Reading a nanobody interface through its substitutions

The target was ABC-three component system middle component 6, from Pseudomonadaceae.

Target sequence: MSMLTLDSDPVLNPVNIGAELISFMLSKESNRFQLDDLYRFVQGRFSVSYDVFAYTMDWLYLIGAVDMDERGVVQYAP

Starting nanobody, numbered sequentially along the chain: EVQLVESGGGLVQPGGSLRLSCAASGFGFGYNDMSWVRQAPGKGLEWVADIPPFMKLMYYVDSVKGRFTISRDNAKKSLYLQMNSLRAEDTAVYYCARKQKRRGEPLIISHRGQGTLVTVSS

A model of the two together, with the target as the first chain:
């Protein structure tokens, strides 16, 4: 699964961004995160578009690394 | 209570098109991986297409790639399957499905509707 905007910079692929997101979440005392807070972290860390964040979130969701509740609150799913 | 109601099936000639719809209620639709599965006469269930919550990493079975498009409208709690260039082998009952995703367990269908019949015949 290739994202054309990420093929030219390996730091910006969903695996690398996803790893940084997981590290960010594990560094916090709470395991409950608003999507907007996760997006602001990624935007500030990598200066990437919402599309890149959305691809990253789908990937993390599909591999079972995160879950979302009925209100869209994200949890790291160890 | 979770409800999934499929519609849009019918009889169509080879090469034709149909658009299936699924109305969902009773769960956080926009935060779930949603699927279309189908069952041809006398066959088991086949996963046709999946769409994850952020609509970026869709999956399609090889036999429908380039012909079918899965989509969703989270505001309307609706799932869609646009089926183009239909072939006789696409004849099946199509189900809208919600998958249960649990760490360390196989993916299973947690809920599905009653299905909508698509018949592709000359």
């Amino acid at each position: 699964m290739s994202m054309l905007t990420l093929d030219s910079d390996p730091v910006l692929n969903p695996v690398n961004i996803g790893a940084e997101l997981i590290s960010f979440m594990l560094s916090k005392e709470s395991n409950r995160f608003q999507l907007d807070d996760l997006y602001r972290f990624v935007q500030g860390r990598f200066s990437v578009s919402y599309d890149v964040f959305a691809y990253t979130m789908d990937w993390l969701y599909l591999i079972g690394a995160v879950d979302m509740d009925e209100r869209g609150v994200v949890q790291y799913a160890p | 209570e979770v409800q999934l109601v499929e519609s849009g099936g019918g009889l169509v000639q080879p090469g034709g098109s149909l658009r299936l719809s699924c109305a969902a209620s009773g769960f956080g639709f926009g935060y779930n991986d949603m699927s279309w599965v189908r069952q041809a006469p006398g066959k088991g269930l086949e996963w046709v297409a999946d769409i994850p919550p952020f609509m970026k990493l869709m999956y399609y079975v090889d036999s429908v790639k380039g012909r079918f498009t899965i989509s969703r409208d989270n505001a309307k709690k609706s799932l869609y399957l646009q089926m183009n260039s239909l072939r006789a082998e696409d004849t099946a009952v199509y189900y809208c499905a919600r998958k249960q995703k649990r760490r360390g367990e196989p993916l299973i269908i947690s809920h599905r509707g009653q299905g909508t019949l698509v018949t592709v015949s000359s």

Every structure and binding outcome here was predicted by computer, not measured in an experiment.

The first round paired Pro53→Leu/Lys56→Tyr in the binder's CDR2 loop, which appeared to disfavor predicted binding. Pro53 had rested against target Tyr61 and Met68, while Lys56 had formed a salt bridge with target Asp51. The variant could not be placed reliably, and the starting design remained the reference, the best design so far.

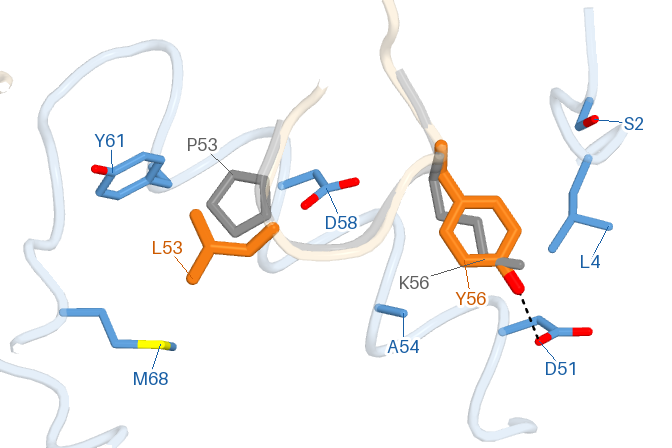
Pro53→Leu/Lys56→Tyr near target Asp51, Tyr61 and Met68, with old side chains gray, new ones orange and target residues blue. The close-ups each come from a single predicted structure, whose polar contacts are dashed; some don't hold up in repeat predictions, and the text doesn't count them.

The Phe27→Leu/Gly28→Tyr/Phe54→Arg variant was predicted to bind less tightly than the reference, and its position was uncertain. In CDR1, Phe27 had grazed target Glu70 and the Gly28 backbone had hydrogen-bonded to it. In CDR2, Phe54 had nestled among target Leu35, Ala54, Met57 and Met68, greasy surroundings that probably suited arginine poorly, though any of the three substitutions could have contributed.

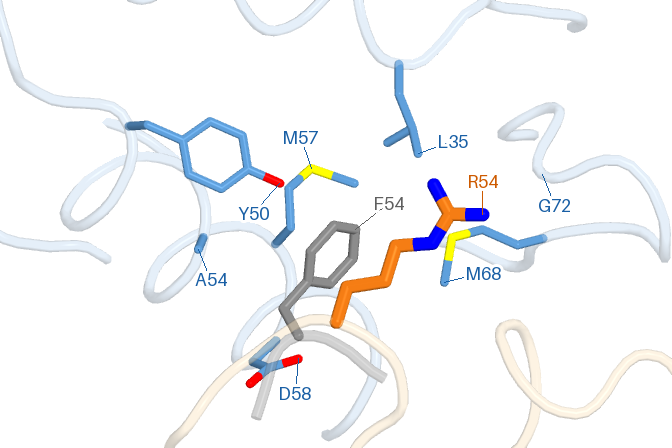
Phe54→Arg, overlaid on the earlier pose, near target Leu35, Met57 and Met68.

With Leu57→Ile in CDR2, the binder's modelled hold on the target was weaker. Leucine had lain against target Tyr55, Asp58, Trp59 and Leu62, whereas isoleucine gave no dependable arrangement. Both are hydrophobic, so branching closer to the backbone may have spoiled the fit.

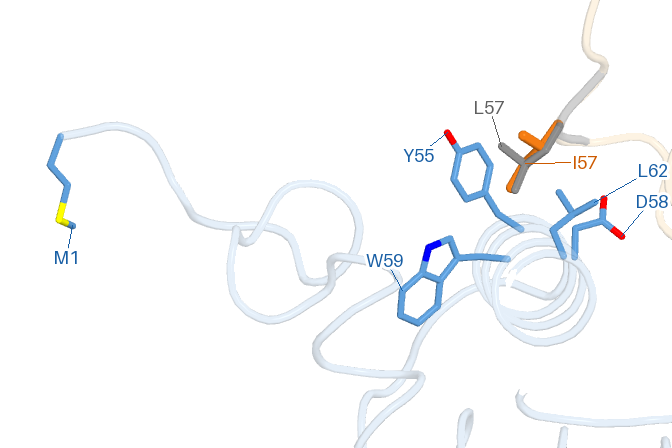
Leu57→Ile beside target Tyr55, Asp58, Trp59 and Leu62.

The Tyr31→Phe/Pro52→Ala/Pro53→Ser variant was computed to be a worse binder than the reference. Tyr31, in CDR1, had covered target Met68 and Glu70 through Gly72, while the prolines had met target Asp58, Tyr61, Leu62 and Met68. No clear binding mode emerged. Removing two prolines may have loosened CDR2, but the lost tyrosine hydroxyl could also have mattered.

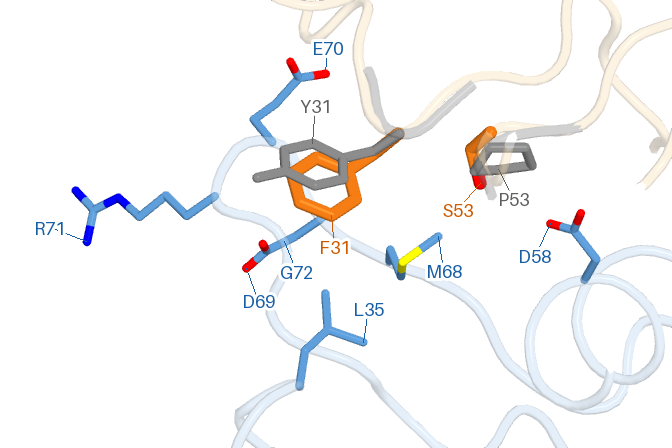
Tyr31→Phe/Pro53→Ser, overlaid on the earlier pose, near target Asp58, Met68 and Glu70.

So here was the deal with Met55→Gly in CDR2: it was predicted to bind far better, and it became the reference. Methionine's only contact had been a backbone hydrogen bond to target Asp58, which glycine kept. Glycine allows backbone angles that strain other residues, so it may have eased the loop's turn. In CDR3, Lys101 gained a salt bridge with target Asp67, and Arg103 stopped leaning on target Pro78.

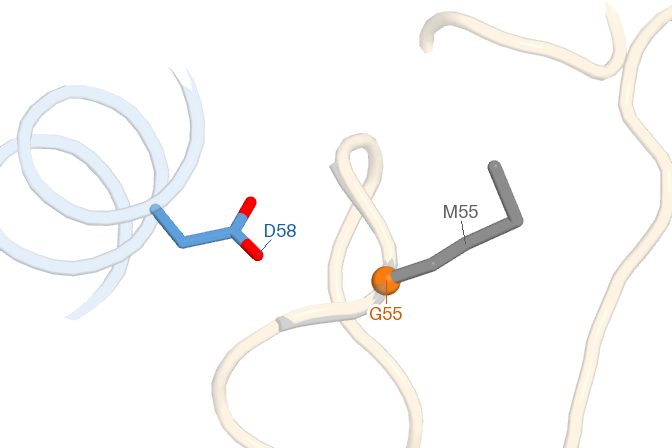
Met55→Gly beside target Asp58.

Gly28→Asn weakened predicted binding. Glycine had hydrogen-bonded to target Glu70 through its own backbone, while asparagine pressed against Glu70 and bonded to that residue's backbone. These reasonable-looking contacts did not explain the decline.

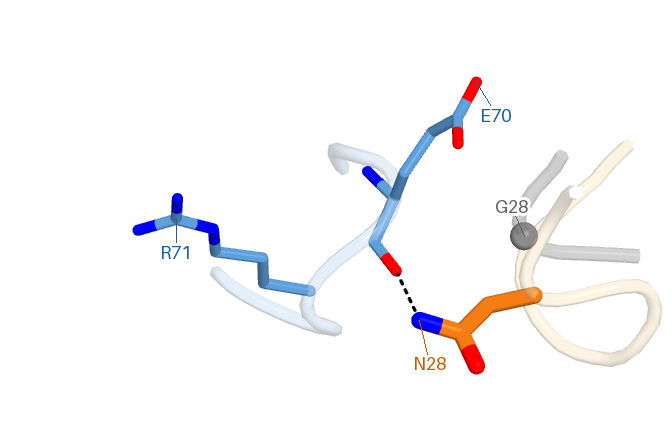
Gly28→Asn beside target Glu70 and Arg71.

Taken on its own, Pro53→Leu appeared to strongly disfavor binding in the prediction. Proline had fitted against target Tyr61 and Met68, and the variant found no convincing placement. Leucine is also nonpolar, which suggested that the ring's compact shape or its restraint on the backbone mattered.

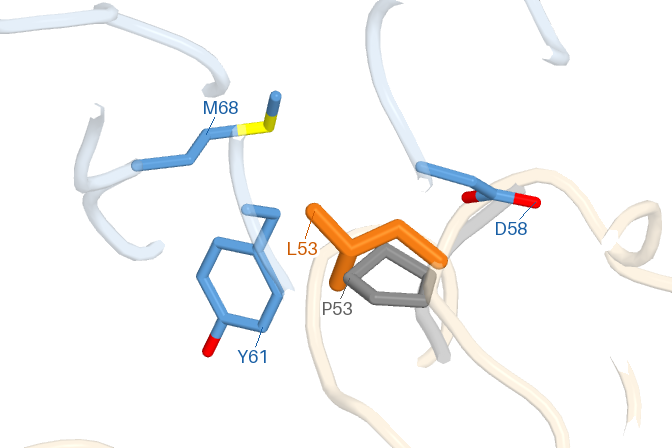
Pro53→Leu beside target Asp58, Tyr61 and Met68.

The modelled complex with the Phe54→Gly variant was far less tight than with the reference, and its geometry was uncertain. The substitution deleted the ring that had contacted target Leu35, Ala54, Met57, Asp58 and Met68, probably leaving a largely hydrophobic patch uncovered.

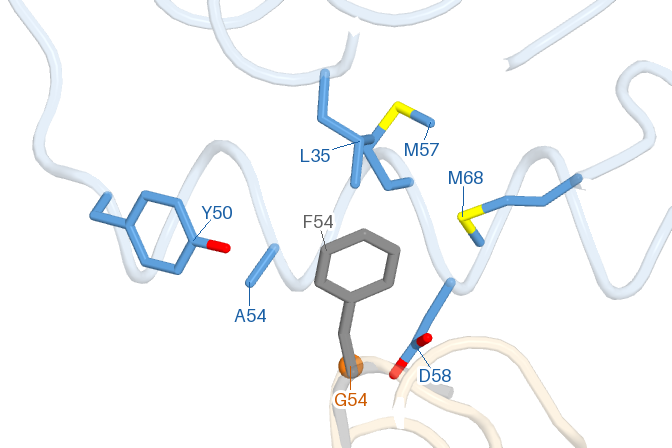
Phe54→Gly, overlaid on the earlier pose, near target Leu35, Ala54, Met57 and Met68.

In the Gly55→Pro/Leu107→Ile variant, the binder's expected hold was much weaker, with no trustworthy pose. Gly55 had made its backbone bond to target Asp58, whereas Leu107 in CDR3 had only brushed target Tyr61. Proline, being rigid and lacking an amide hydrogen, was the likelier cause, though it was not tested alone.

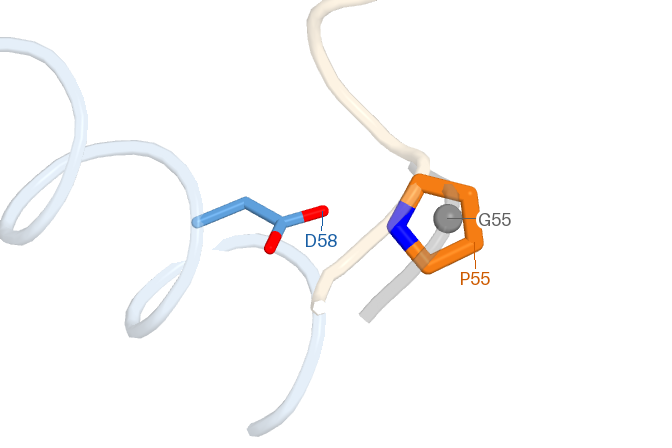
Gly55→Pro, overlaid on the earlier pose, near target Asp58.

The Pro52→Lys variant was a better predicted binder than the reference and replaced it. Proline had touched target Asp58 and Leu62. Lysine lay along target Asp58 and Tyr61, and binder Asp33 gained a hydrogen bond to that tyrosine. A long, flexible side chain may have followed this surface better, although no salt bridge to Asp58 appeared.

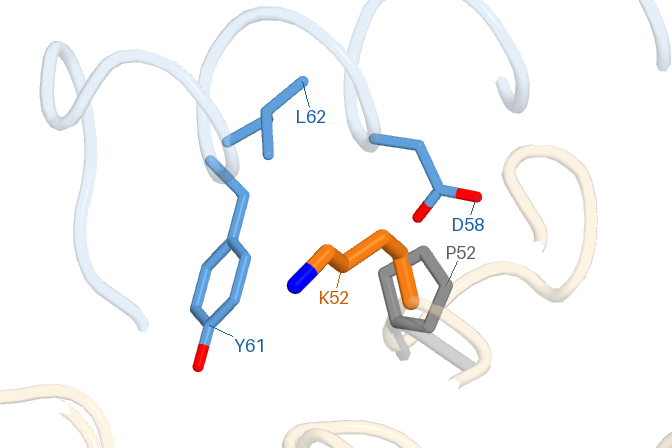
Pro52→Lys beside target Asp58, Tyr61 and Leu62.

As for Gly55→Lys, it was computed to bind far worse. Where glycine had bonded to target Asp58, the variant was too uncertainly placed to assign contacts. A positive charge near an aspartate might sound attractive, but as with methionine and proline, the result suggested that this turn preferred glycine's freedom.

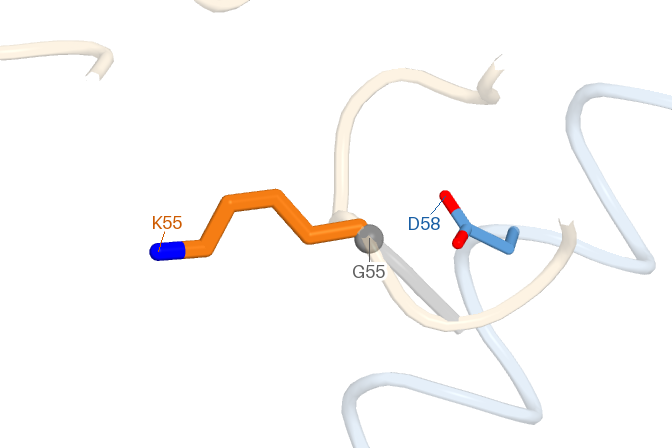
Gly55→Lys beside target Asp58.

Lys52→Met/Lys101→Arg improved predicted binding, and both were carried forward. Met52 kept lysine's contacts with target Asp58 and Tyr61 and added Leu62, a natural partner for a nonpolar chain. Arg101 retained a hydrogen bond to the target Tyr61 backbone and traded packing against that residue for a salt bridge with target Asp67, which Lys101 had by then lost. Binder Asp33 gave up its hydrogen bond. Neither substitution could be credited alone.

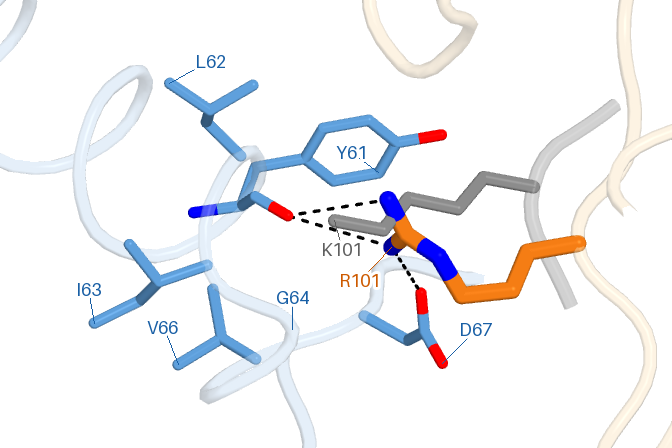
Lys101→Arg near target Tyr61, Gly64 and Asp67.

Taken together, Pro53→Asn/Phe54→Ser/Arg103→Lys appeared to sharply disfavor modelled binding, leaving the binder's position unresolved. Arg103 had held no lasting contact, so the damage more plausibly came from putting small polar residues where Pro53 and Phe54 had covered target Leu35, Met57, Tyr61 and Met68.

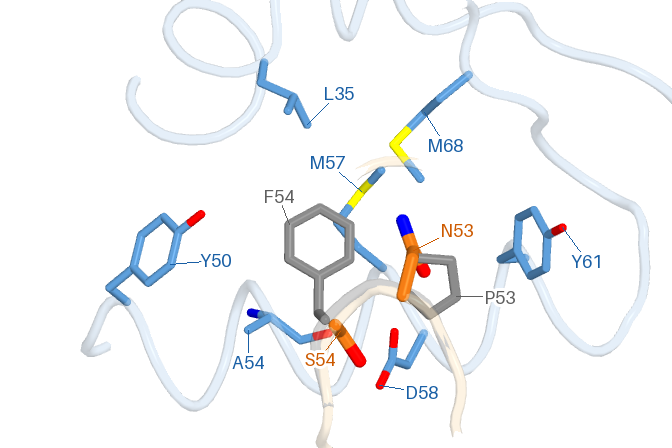
Pro53→Asn/Phe54→Ser, overlaid on the earlier pose, near target Met57, Tyr61 and Met68.

The Ser110→Thr variant was predicted to bind about as tightly as the reference and was not kept. Neither residue engaged the target steadily from this CDR3 position. New contacts elsewhere, binder Arg101 with target Gly64 and binder Leu107 with target Tyr61, brought no evident benefit.

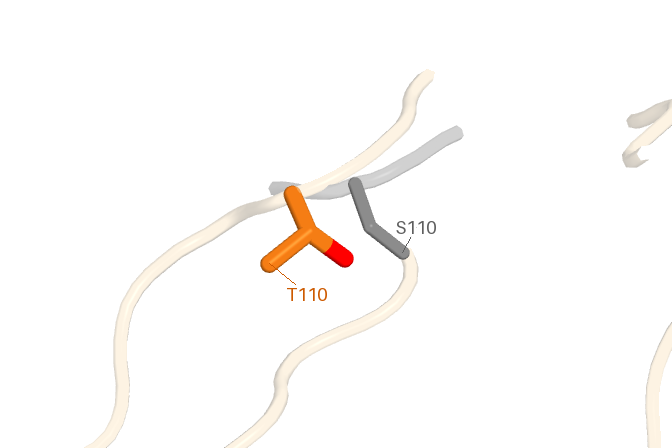
Ser110→Thr, with no target residue close enough to draw.

With Met52→Asp, the binder's computed hold was far weaker, and no reliable complex emerged. Methionine had spanned target Asp58, Tyr61 and Leu62. Aspartate offered less nonpolar surface and was probably repelled by the like charge of Asp58.

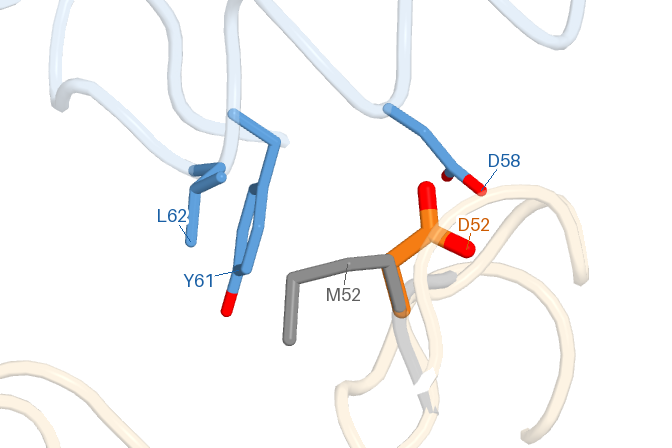
Met52→Asp, overlaid on the earlier pose, near target Asp58, Tyr61 and Leu62.

The Met52→Trp variant was predicted to be a far worse binder than the reference. Tryptophan touched the same three target residues as methionine, and binder Leu57 gained contact with target Leu62, but binder Arg101 lost its bond to the target Tyr61 backbone. The bulky ring may have disturbed its neighbors, though the contacts hardly explained so large a drop.

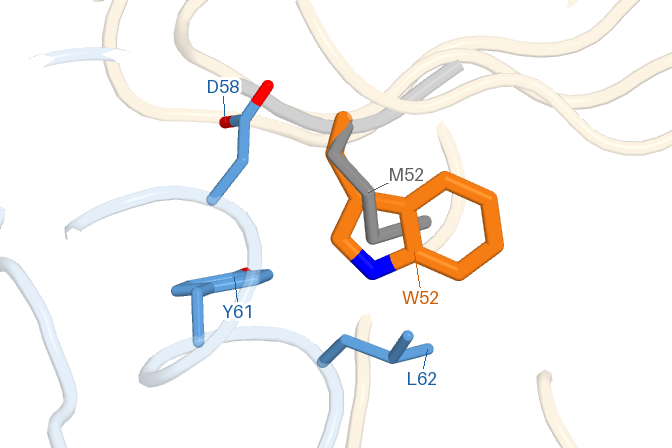
Met52→Trp beside target Asp58, Tyr61 and Leu62.

The story with Lys56→His was that it bound worse in the prediction. Histidine preserved the packing against target Asp51, Ala54 and Tyr55 and the backbone bond to target Asp58. It lost the salt bridge to Asp51, probably because it is shorter and mostly uncharged.

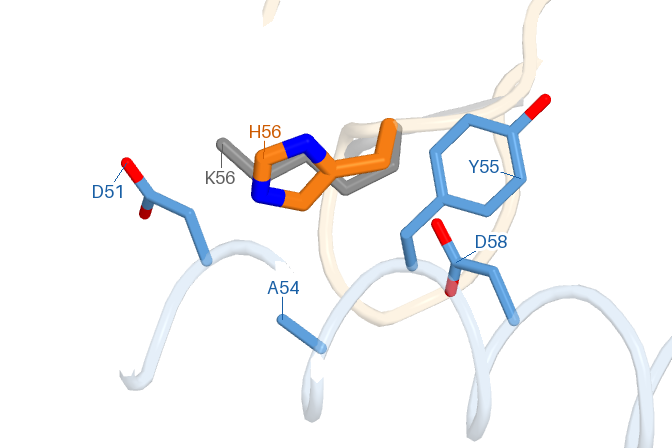
Lys56→His beside target Asp51, Ala54, Tyr55 and Asp58.

Gly28→Asn/Tyr31→Met/Arg103→Leu greatly weakened predicted binding. Asn28 added contacts with target Glu70, and binder position 103 stayed disengaged. Met31 still reached target Met68 and Gly72 but lost tyrosine's contacts with Glu70 and Arg71. Losing the broad ring may have hurt, although Asn28 had already fared poorly alone.

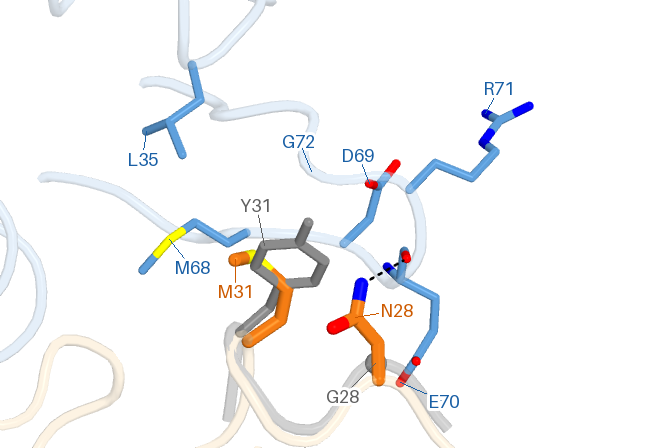
Gly28→Asn/Tyr31→Met near target Met68, Glu70, Arg71 and Gly72.

As a set, Asp33→Ala/Lys56→Arg/Pro106→Gly appeared to favor predicted binding, and the variant became the reference. Ala33 in CDR1 stayed against target Tyr61 while removing a negative charge near an acidic surface. Arg56 kept the salt bridge to target Asp51 and the contacts with Ala54, Tyr55 and Asp58. Position 106 made no steady contact before or after, but glycine may have helped neighboring Leu107 settle onto target Tyr61. The individual contributions could not be separated.

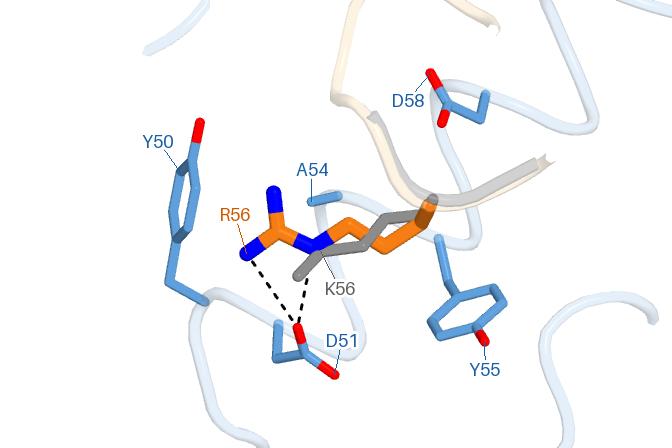
Lys56→Arg beside target Asp51, Ala54, Tyr55 and Asp58.

That variant was the best overall, with a confidently modelled interface and far better predicted binding than the start. It carried Asp33→Ala/Pro52→Met/Met55→Gly/Lys56→Arg/Lys101→Arg/Pro106→Gly.

Final sequence: EVQLVESGGGLVQPGGSLRLSCAASGFGFGYNAMSWVRQAPGKGLEWVADIMPFGRLMYYVDSVKGRFTISRDNAKKSLYLQMNSLRAEDTAVYYCARKQRRRGEGLIISHRGQGTLVTVSS

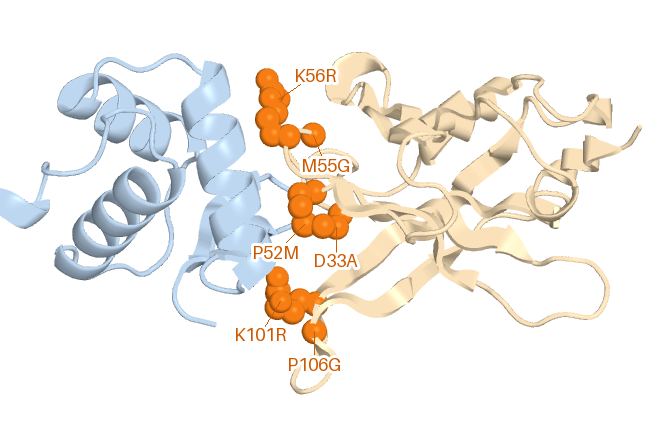
The whole final complex, with the target pale blue, the binder pale orange and side chains that differ from the start as orange spheres.

The predictions favored an interface carried by CDR2, with the backbone of binder residues 54 to 57 hydrogen-bonded to target Asp58. They preferred a long, flexible side chain at 52, proline at 53, phenylalanine at 54 on the target's hydrophobic patch, glycine at 55, a positive charge at 56 facing target Asp51, and leucine at 57. Around that core, the best design kept Gly28 and aromatic Tyr31 by target Glu70, and gathered Ala33, Arg101 and Leu107 around target Tyr61.

The predictions argued against aspartate or tryptophan at binder position 52, any of the side chains tried at 55, asparagine at 28, and losing either the ring at 54 or the charge at 56. Even nonpolar replacements at 53 and 57 fared poorly, suggesting that this target wanted a matching shape as well as matching chemistry.